# Binding a polar face of a Streptomyces surface antigen domain

A surface rich in serine, threonine and aspartate poses a difficult chemical problem. Water already satisfies its polar groups, so a binder must replace the hydrogen bonds it displaces while finding little nonpolar area to bury. The site considered here, formed by strands and neighbouring loops of a surface antigen domain-containing protein from Streptomyces, was of this kind, and the binder was an antibody Fv.

Target sequence: MTAGALAVLSVLLSVPSAEATGSAARQGNRITVYGSGLHVDSVTTARTPHRIHAQALLTLREKNGKRKRNLRGWTSADTNGDTDHTSWSINENFPNGSRLCTEWKDLSGQILPGMACMIIHR

Starting design: VH: EVQLVESGAEVKKPGSSVKVSCKASGGSFRFHYFSWVRQAPGQGLEWMGRIHSFFGIIRYAQKFQGRVTITADESTSTAYMELSSLRSEDTAVYYCARTPDEQSHSAMGYWGQGTTVTVSS VL: QSALTQPASVSGSLGQSVTISCTGTSSDSGRLANVSWYQQHPGKAPNLMIYDSTRASGVSNRFSGSKSGNTASLTISGLQAEDEADYYCSSITSSYKVVFGGGTKLTVL

Co-folded model of the target and the binder:
């Protein structure tokens, strides 16, 4: 099983470089964050099982889990086998402890189970 | 600022192939869809296909299936479209386009200025 | 065969509002998915205006999009001379391919 692997290769010189790159999954929903430290370059999300015309939402949540705001609105997904996926360019710094989460809905607008979150930290 | 710079205009004979390049700069190449859209003189927009620069997922419009090949090269930040078995009806301006930052696999947020391909006997 | 039907032309006076429709066929899906709108001035590349319910970056709030069932609409309020252009809608098929409408020429009177 290829995990859509997530290592960003470090180069020769040290820079401020706590890796923000990481992945989390819940109930078939996977979020992957690419970046370093508190800086997020991109977020990808994937979900199984496939649902036709599924959409994904990227939210910023407070440490207590409450939604602070939508970072990216409902975004269409493409499909690869039984997996739907989409991605977003972010290029933004986040406060330490920020929680980025993805959710999915189907074509009818029904919210699908599983919200996956990554915490951004130094 | 995101820029998409396409290769220069081409004049081709029927039966040959053309390969148009689309070099991206000023923004992310990774994690984006790159689409190719053409427009014949006096005609509307016609979607040809797209590729995801990271996952490598490719979709082609049925009309071009078998004649079009779309690729992407992250190391050079360049997307390519090759159209084979050219005929006069393929005379058009060929655009590349990248998804906006709030992505959709279908929305084309940034566009090249277009490459004129003329197919003449 | 266009999967999306747009009127060939619409017109409106300066300061007025116009609406451009985009209708899918019943055989394809019975509903439109992931509708986007593009503006194209003569000799220029298209510009993304709206995708789904989102206005593209830098696009005036005079432009808005809506969708009901198999019909999407682009509404342009407070018409200005520079709004005179061709407008295209696009949608996603059930096989995740893009189709464009035939285009609508907007004339500002």
């Amino acid at each position: 099983m290829t995990a859509g692997a997530l290592a960003v290769l470090s180069v020769l010189l040290s820079v401020p470089s706590a890796e923000a790159t990481g992945s989390a999954a819940r109930q078939g929903n996977r979020i992957t964050v690419y970046g370093s430290g508190l800086h997020v370059d991109s977020v990808t999300t994937a979900r199984t099982p496939h649902r036709i015309h599924a959409q994904a939402l990227l939210t910023l949540r407070e440490k207590n889990g409450k939604r602070k705001r939508n970072l990216r609105g409902w975004t269409s997904a493409d499909t690869n086998g039984d997996t739907d996926h989409t991605s977003w360019s972010i290029n933004e710094n986040f406060p330490n402890g920020s929680r980025l989460c993805t959710e999915w809905k189907d074509l009818s607008g029904q919210i699908l189970p599983g919200m996956a979150c990554m915490i951004i930290h130094r | 600022e995101v820029q998409l710079v396409e290769s220069g205009a081409e004049v081709k004979k029927p039966g040959s192939s053309v390969k148009v390049s689309c070099k991206a700069s000023g923004g992310s190449f990774r994690f984006h869809y790159f689409s190719w859209v053409r427009q014949a003189p006096g005609q509307g927009l016609e979607w040809m296909g797209r590729i995801h620069s990271f996952f490598g997922i490719i979709r082609y419009a049925q009309k071009f299936q078998g004649r079009v090949t779309i690729t992407a090269d992250e190391s050079t930040s360049t997307a390519y479209m090759e159209l084979s078995s050219l005929r006069s009806e393929d005379t058009a301006v060929y655009y590349c386009a990248r998804t906006p930052d709030e992505q959709s696999h279908s929305a084309m947020g940034y566009w090249g200025q277009g490459t004129t391909v003329t197919v003449s006997s | 065969q266009s999967a999306l039907t747009q009127p060939a032309s619409v017109s409106g006076s300066l300061g007025q509002s116009v609406t451009i429709s985009c209708t899918g066929t019943s055989s394809d899906s019975g509903r439109l998915a992931n509708v986007s709108w593009y503006q194209q001035h003569p000799g220029k590349a298209p510009n993304l205006m709206i995708y789904d319910s989102t206005r593209a970056s830098g696009v005036s709030n005079r432009f808005s999009g809506s969708k009901s069932g198999n019909t999407a609409s682009l509404t342009i309020s407070g018409l200005q001379a520079e709004d005179e252009a061709d407008y295209y809608c696009s949608s996603i098929t059930s096989s995740y391919k893009v189709v464009f409408g035939g285009g609508t020429k907007l004339t500002v009177l």

Every structure and binding effect described here was predicted by computation, not measured. Binder residues carry the prefix H: or L: for the heavy or light chain, target residues carry none, and numbering is sequential along each chain. Each mutant was made from, and compared with, the best design so far, called the working design.

## The light chain beside His53 and Asp78

Following L:I92N+L:Y96L, the binder was predicted to hold the target less tightly. L:Ile92 had only grazed His53, whereas L:Tyr96 had rested against His50, Ala77, Asp78 and Thr79 and hydrogen-bonded to the His53 backbone. Leucine cannot form that side-chain bond, a plausible cause of the loss. However, the mutant could not be placed reliably on the target, and the two effects could not be separated.

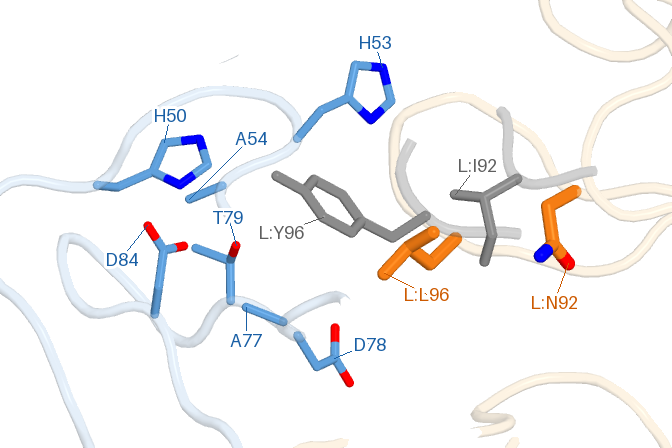
L:I92N+L:Y96L near His50, His53, Asp78 and Thr79, with old side chains in gray, new ones in orange and target residues in blue. These views use one predicted model apiece and draw its polar contacts as dashes; the text follows the consensus of the predictions, so the two can differ.

With L:Y96E alone, affinity was expected to fall. Again no dependable binding geometry emerged. Glutamate removed the aromatic ring and would have brought a negative charge near Asp78, either of which could have been costly. The starting design remained the working design.

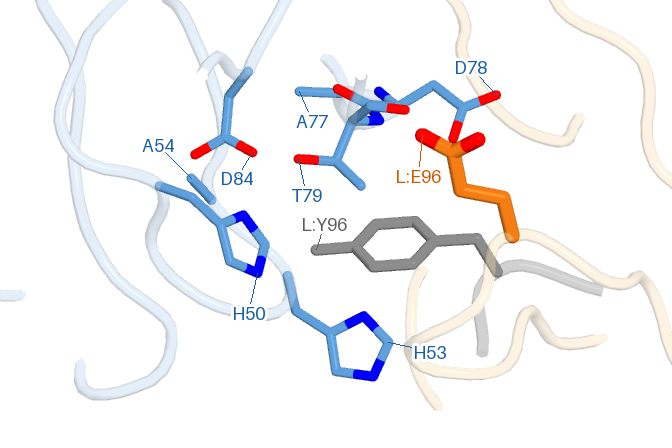
L:Y96E laid onto the earlier design's pose, beside His50, His53, Asp78 and Asp84.

## The strand around Ser76 and the adjacent loops

The pair H:H105N+L:A33L was predicted to outperform the working design and was carried forward. H:His105 had lain against Ser76 and Ala77, bonding to the Ala77 backbone. The asparagine instead touched Thr75 and hydrogen-bonded to Thr86 and the Ser76 backbone. L:Leu33 kept alanine's contact with His53 and also reached Leu107. Elsewhere, H:Phe55 gained contact with Thr86 and Ser87, and L:Ile92 settled against His53. An amide suits a polar strand, as leucine suits a nonpolar neighbour, but neither mutation could be credited alone.

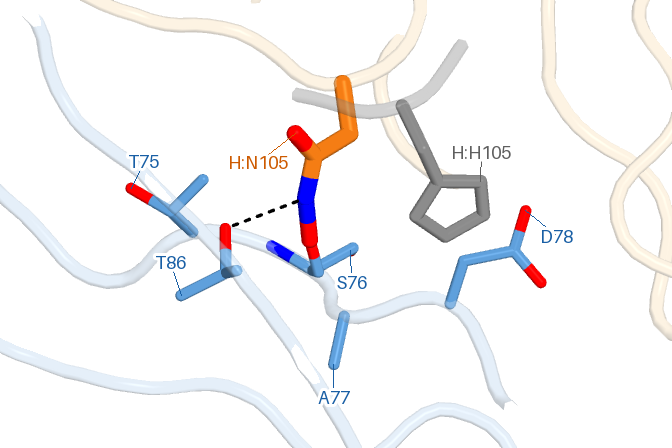
H:H105N beside Thr75, Ser76, Ala77 and Thr86.

For H:I57L, the computed verdict was neutral, and isoleucine was retained. Both isomers lay against Asp78 and Asn80, which suggested that the position of the side-chain branch mattered little in this part of CDR-H2.

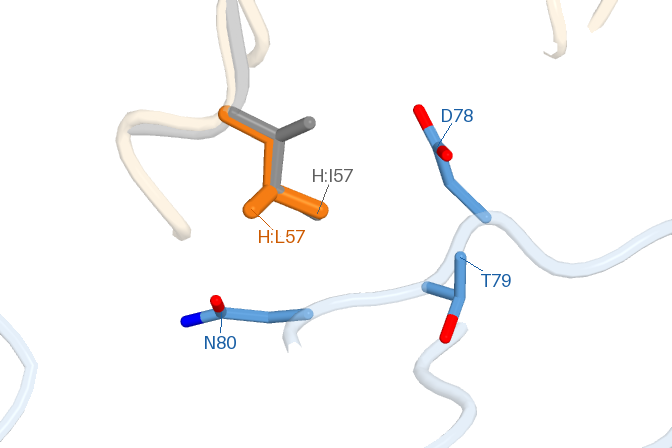
H:I57L near Asp78, Thr79 and Asn80, with the old binder laid onto the new pose.

Swapping in L:S94M gave a stronger predicted binder, which became the working design. The backbone hydrogen bond from this CDR-L3 position to His53 persisted, and methionine added contact with His53 and Leu107. Its neighbours adjusted: L:Tyr96 gained contact with Ile52 but lost a hydrogen bond to Thr79, and L:Leu33 no longer reached Leu107. A larger, nonpolar side chain appeared to suit these target loops better than serine, although no single contact clearly accounted for the gain.

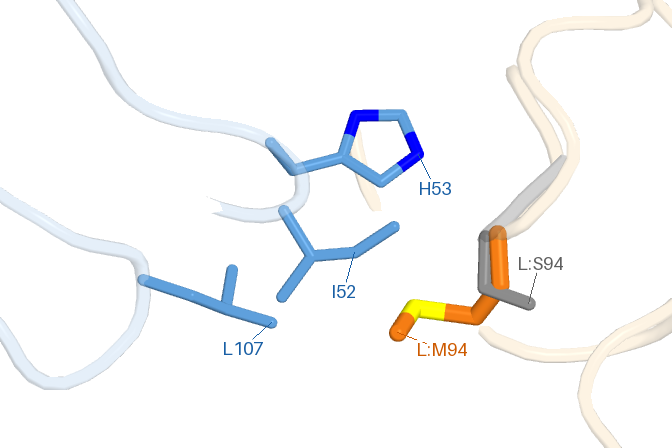
L:S94M beside Ile52, His53 and Leu107.

## CDR-L3 and CDR-H2 around Asp78 and His53

After L:Y96M, the binder was predicted to bind far less tightly. Methionine still touched His53 and Asp78, but lacked tyrosine's contacts with Ile52 and Thr79 and its bond to the His53 backbone. The backbones of L:Thr93 and L:Met94 also lost their hydrogen bonds to His53, and L:Met94 ceased to lie against it. Tyrosine therefore seemed to brace the surrounding loop in a way that a flexible, nonpolar chain could not.

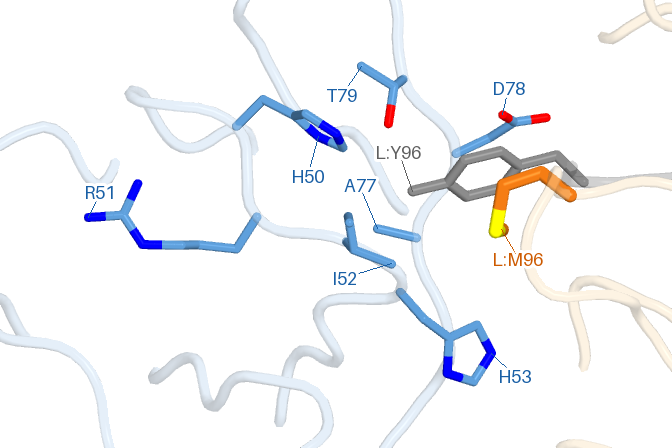
L:Y96M among Ile52, His53, Asp78 and Thr79.

When the binder carried H:R59G, its modelled affinity fell. Arginine had formed a salt bridge with Asp78 and a hydrogen bond to the Thr79 backbone, whereas glycine made no lasting contact. Further away, H:Asn105 lost its bond to the Ser76 backbone, and packing was lost between H:Gln103 and Gly73 and between L:Met94 and His53. Removing a long, positive partner for Asp78 was the simplest explanation.

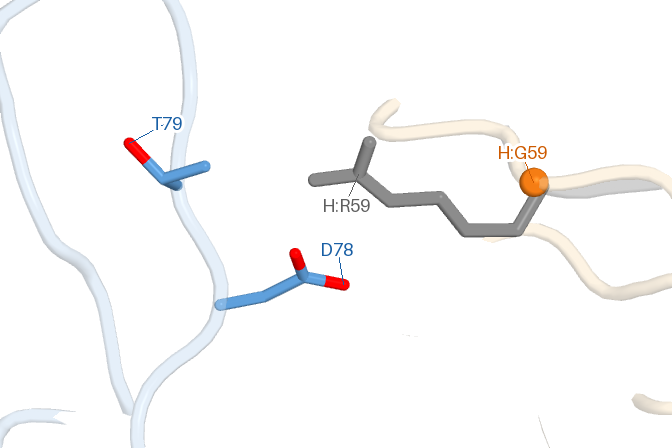
H:R59G beside Asp78 and Thr79.

The mutation L:M94L roughly matched the working design in predicted binding, so methionine stayed. Leucine preserved the backbone bond to His53 but did not reproduce the side-chain contacts with His53 and Leu107. Those particular contacts were apparently dispensable.

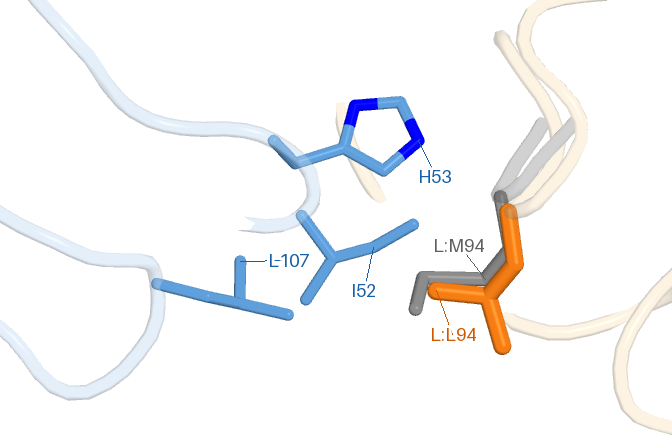
L:M94L beside Ile52, His53 and Leu107.

## The strands near Gly73 and Ser87, and their surroundings

The predicted verdict on H:Q103E was neutral, and it was not adopted. Glutamine had touched Gly73 and bonded to its backbone, while glutamate merely brushed Thr75. That this cost so little suggested a peripheral interaction, perhaps one that water could readily replace.

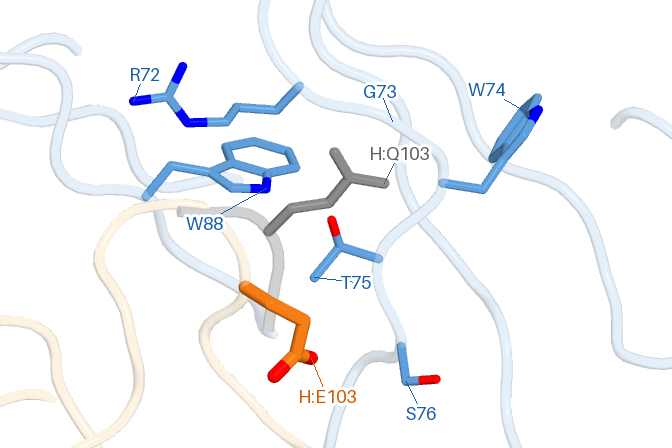
H:Q103E near Arg72, Gly73, Trp74 and Thr75.

Introducing H:H52Y left an about equally good predicted binder, and histidine was kept. Tyrosine hydrogen-bonded to Ser87 just as histidine had. H:Phe55 gained a backbone bond to Asn80, while H:Phe31 lost its packing against Ser87. Either polar aromatic side chain seemed able to serve this serine.

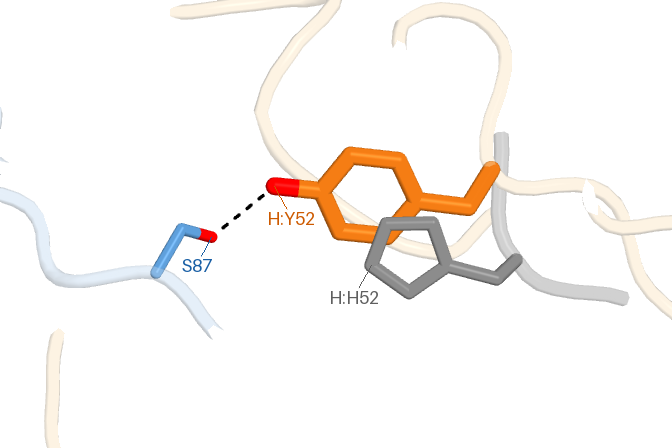
H:H52Y beside Ser87.

Following H:Q103Y+L:Y96N, the binder was expected to bind much less tightly. H:Tyr103 gave up glutamine's interactions with Gly73 and scarcely reached Thr75. L:Asn96 touched and hydrogen-bonded to Asp78, but no longer engaged Ile52, His53 or Thr79. Because losing Gly73 had been tolerated and replacing L:Tyr96 had not, the light-chain mutation was the likelier cause, although this mutant did not isolate it.

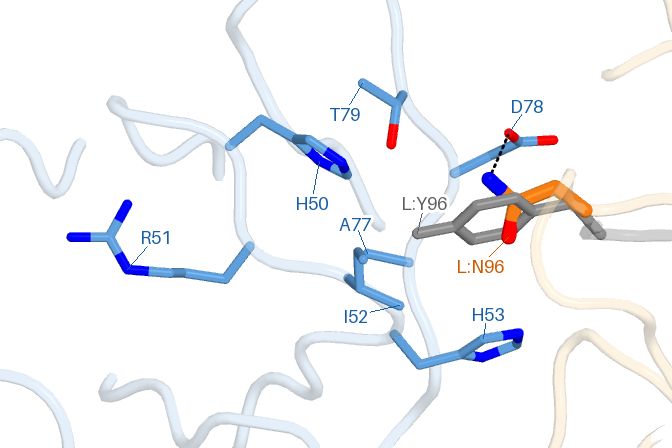
L:Y96N among Ile52, His53, Asp78 and Thr79.

## The Ser42 and His53 flanks

With H:S28N in the binder, its computed affinity rose, and this mutant became the working design. Serine at this CDR-H1 position had made no persistent contact, whereas asparagine hydrogen-bonded to Ser42. The longer amide side chain probably spanned a gap that the hydroxyl could not. The gain came despite the loss of packing between H:Gln103 and Gly73.

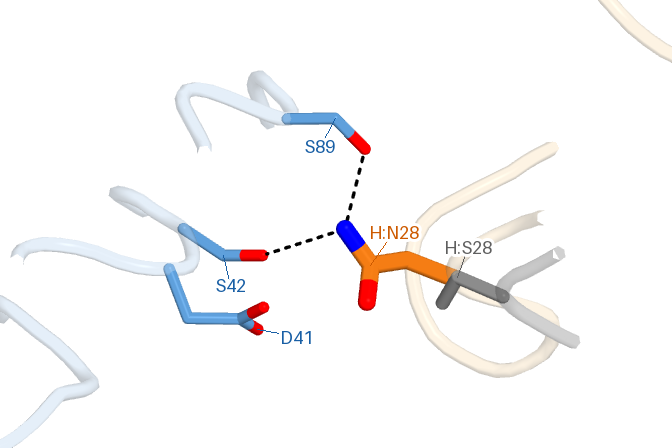
H:S28N near Asp41, Ser42 and Ser89.

In this new background, L:M94L was predicted to perform about as well as the working design and was not taken up. The backbone bond to His53 survived, while methionine's packing against that residue disappeared, as did the contact of L:Tyr96 with Ile52. The contacts did not explain why leucine kept pace.

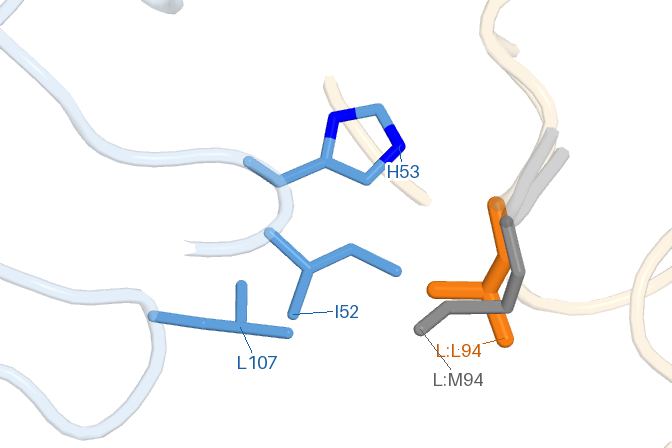
L:M94L with Ile52, His53 and Leu107 of the target.

## The central strands from Thr44 to Asp78

For H:F55M+H:R59Y, the computed verdict was a large loss. H:Phe55 had covered Thr44, His85, Thr86 and Ser87, of which methionine retained only His85 and Thr86. H:Tyr59 preserved the packing against Asp78 and the bond to the Thr79 backbone, but could not form the salt bridge. H:Ile57 gained contact with His85, while H:Asn28 lost its bond to Ser42. Reduced aromatic coverage and the missing charge probably both contributed, in unknown proportions.

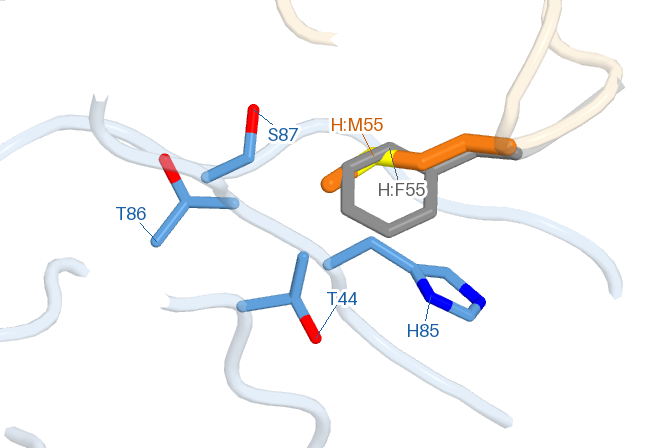
H:F55M beside Thr44, His85, Thr86 and Ser87.

Swapping L:Y96E into this working design left a far weaker predicted binder. Glutamate touched Asp78 and Thr79 and hydrogen-bonded to the side chain and backbone of Thr79, but its charge lay close to Asp78 and Asp84. Tyrosine's contacts with His50, Ile52 and His53 vanished, along with the backbone bonds from L:Thr93 and L:Met94 to His53. L:Asn34 switched its hydrogen bond from Ser76 to His53, and H:Asn105 gained contact with Thr75. Since uncharged replacements had also fared poorly, repulsion probably compounded a more basic problem, the loss of the phenol ring.

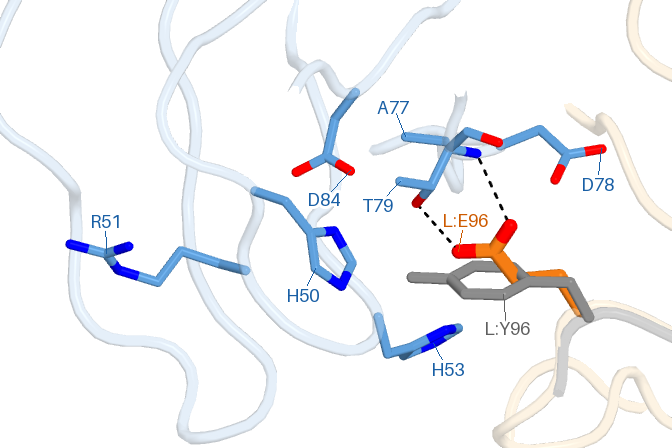
L:Y96E among His50, His53, Asp78, Thr79 and Asp84.

## The interface as a whole

The best design combined H:S28N+H:H105N+L:A33L+L:S94M. It was predicted to bind far better than the starting design, and its interface was modelled with confidence.

Final design: VH: EVQLVESGAEVKKPGSSVKVSCKASGGNFRFHYFSWVRQAPGQGLEWMGRIHSFFGIIRYAQKFQGRVTITADESTSTAYMELSSLRSEDTAVYYCARTPDEQSNSAMGYWGQGTTVTVSS VL: QSALTQPASVSGSLGQSVTISCTGTSSDSGRLLNVSWYQQHPGKAPNLMIYDSTRASGVSNRFSGSKSGNTASLTISGLQAEDEADYYCSSITMSYKVVFGGGTKLTVL

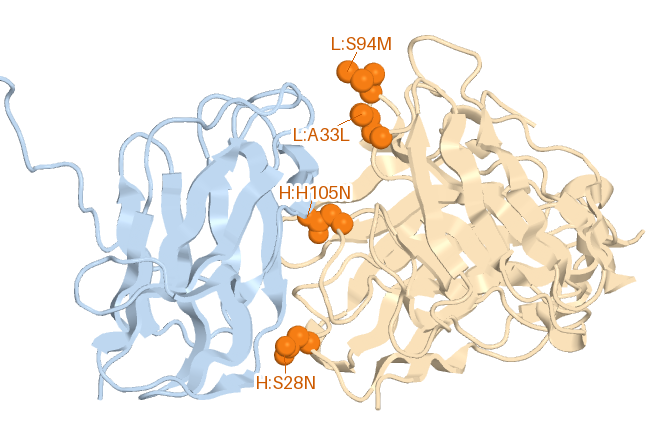
The whole final complex, with the target in pale blue, the binder in pale orange and side chains that differ from the start as orange spheres.

The predictions most consistently favored tyrosine at L:96, where it linked the His50–His53 loop to Asp78 and Thr79. They also favored arginine at H:59, which met Asp78 alongside H:Arg50 and H:Tyr33. H:Phe31, H:Phe54 and H:Phe55 covered the strands around Thr44, although only H:Phe55 was varied, and never alone. Asparagine was favored at H:28 for reaching Ser42, and methionine or leucine at L:94 beside His53. H:Asn105 and L:Leu33 were supported as a pair.

Leucine at H:57, tyrosine at H:52 and glutamate at H:103 were tolerated without predicted benefit. The changes to avoid were trading L:Tyr96 for a nonaromatic or acidic residue and stripping the positive charge from H:59. On this polar face, the predictions favored aromatic rings across the surface, positive charge at Asp78 and amides placed to reach exposed hydroxyl and backbone groups.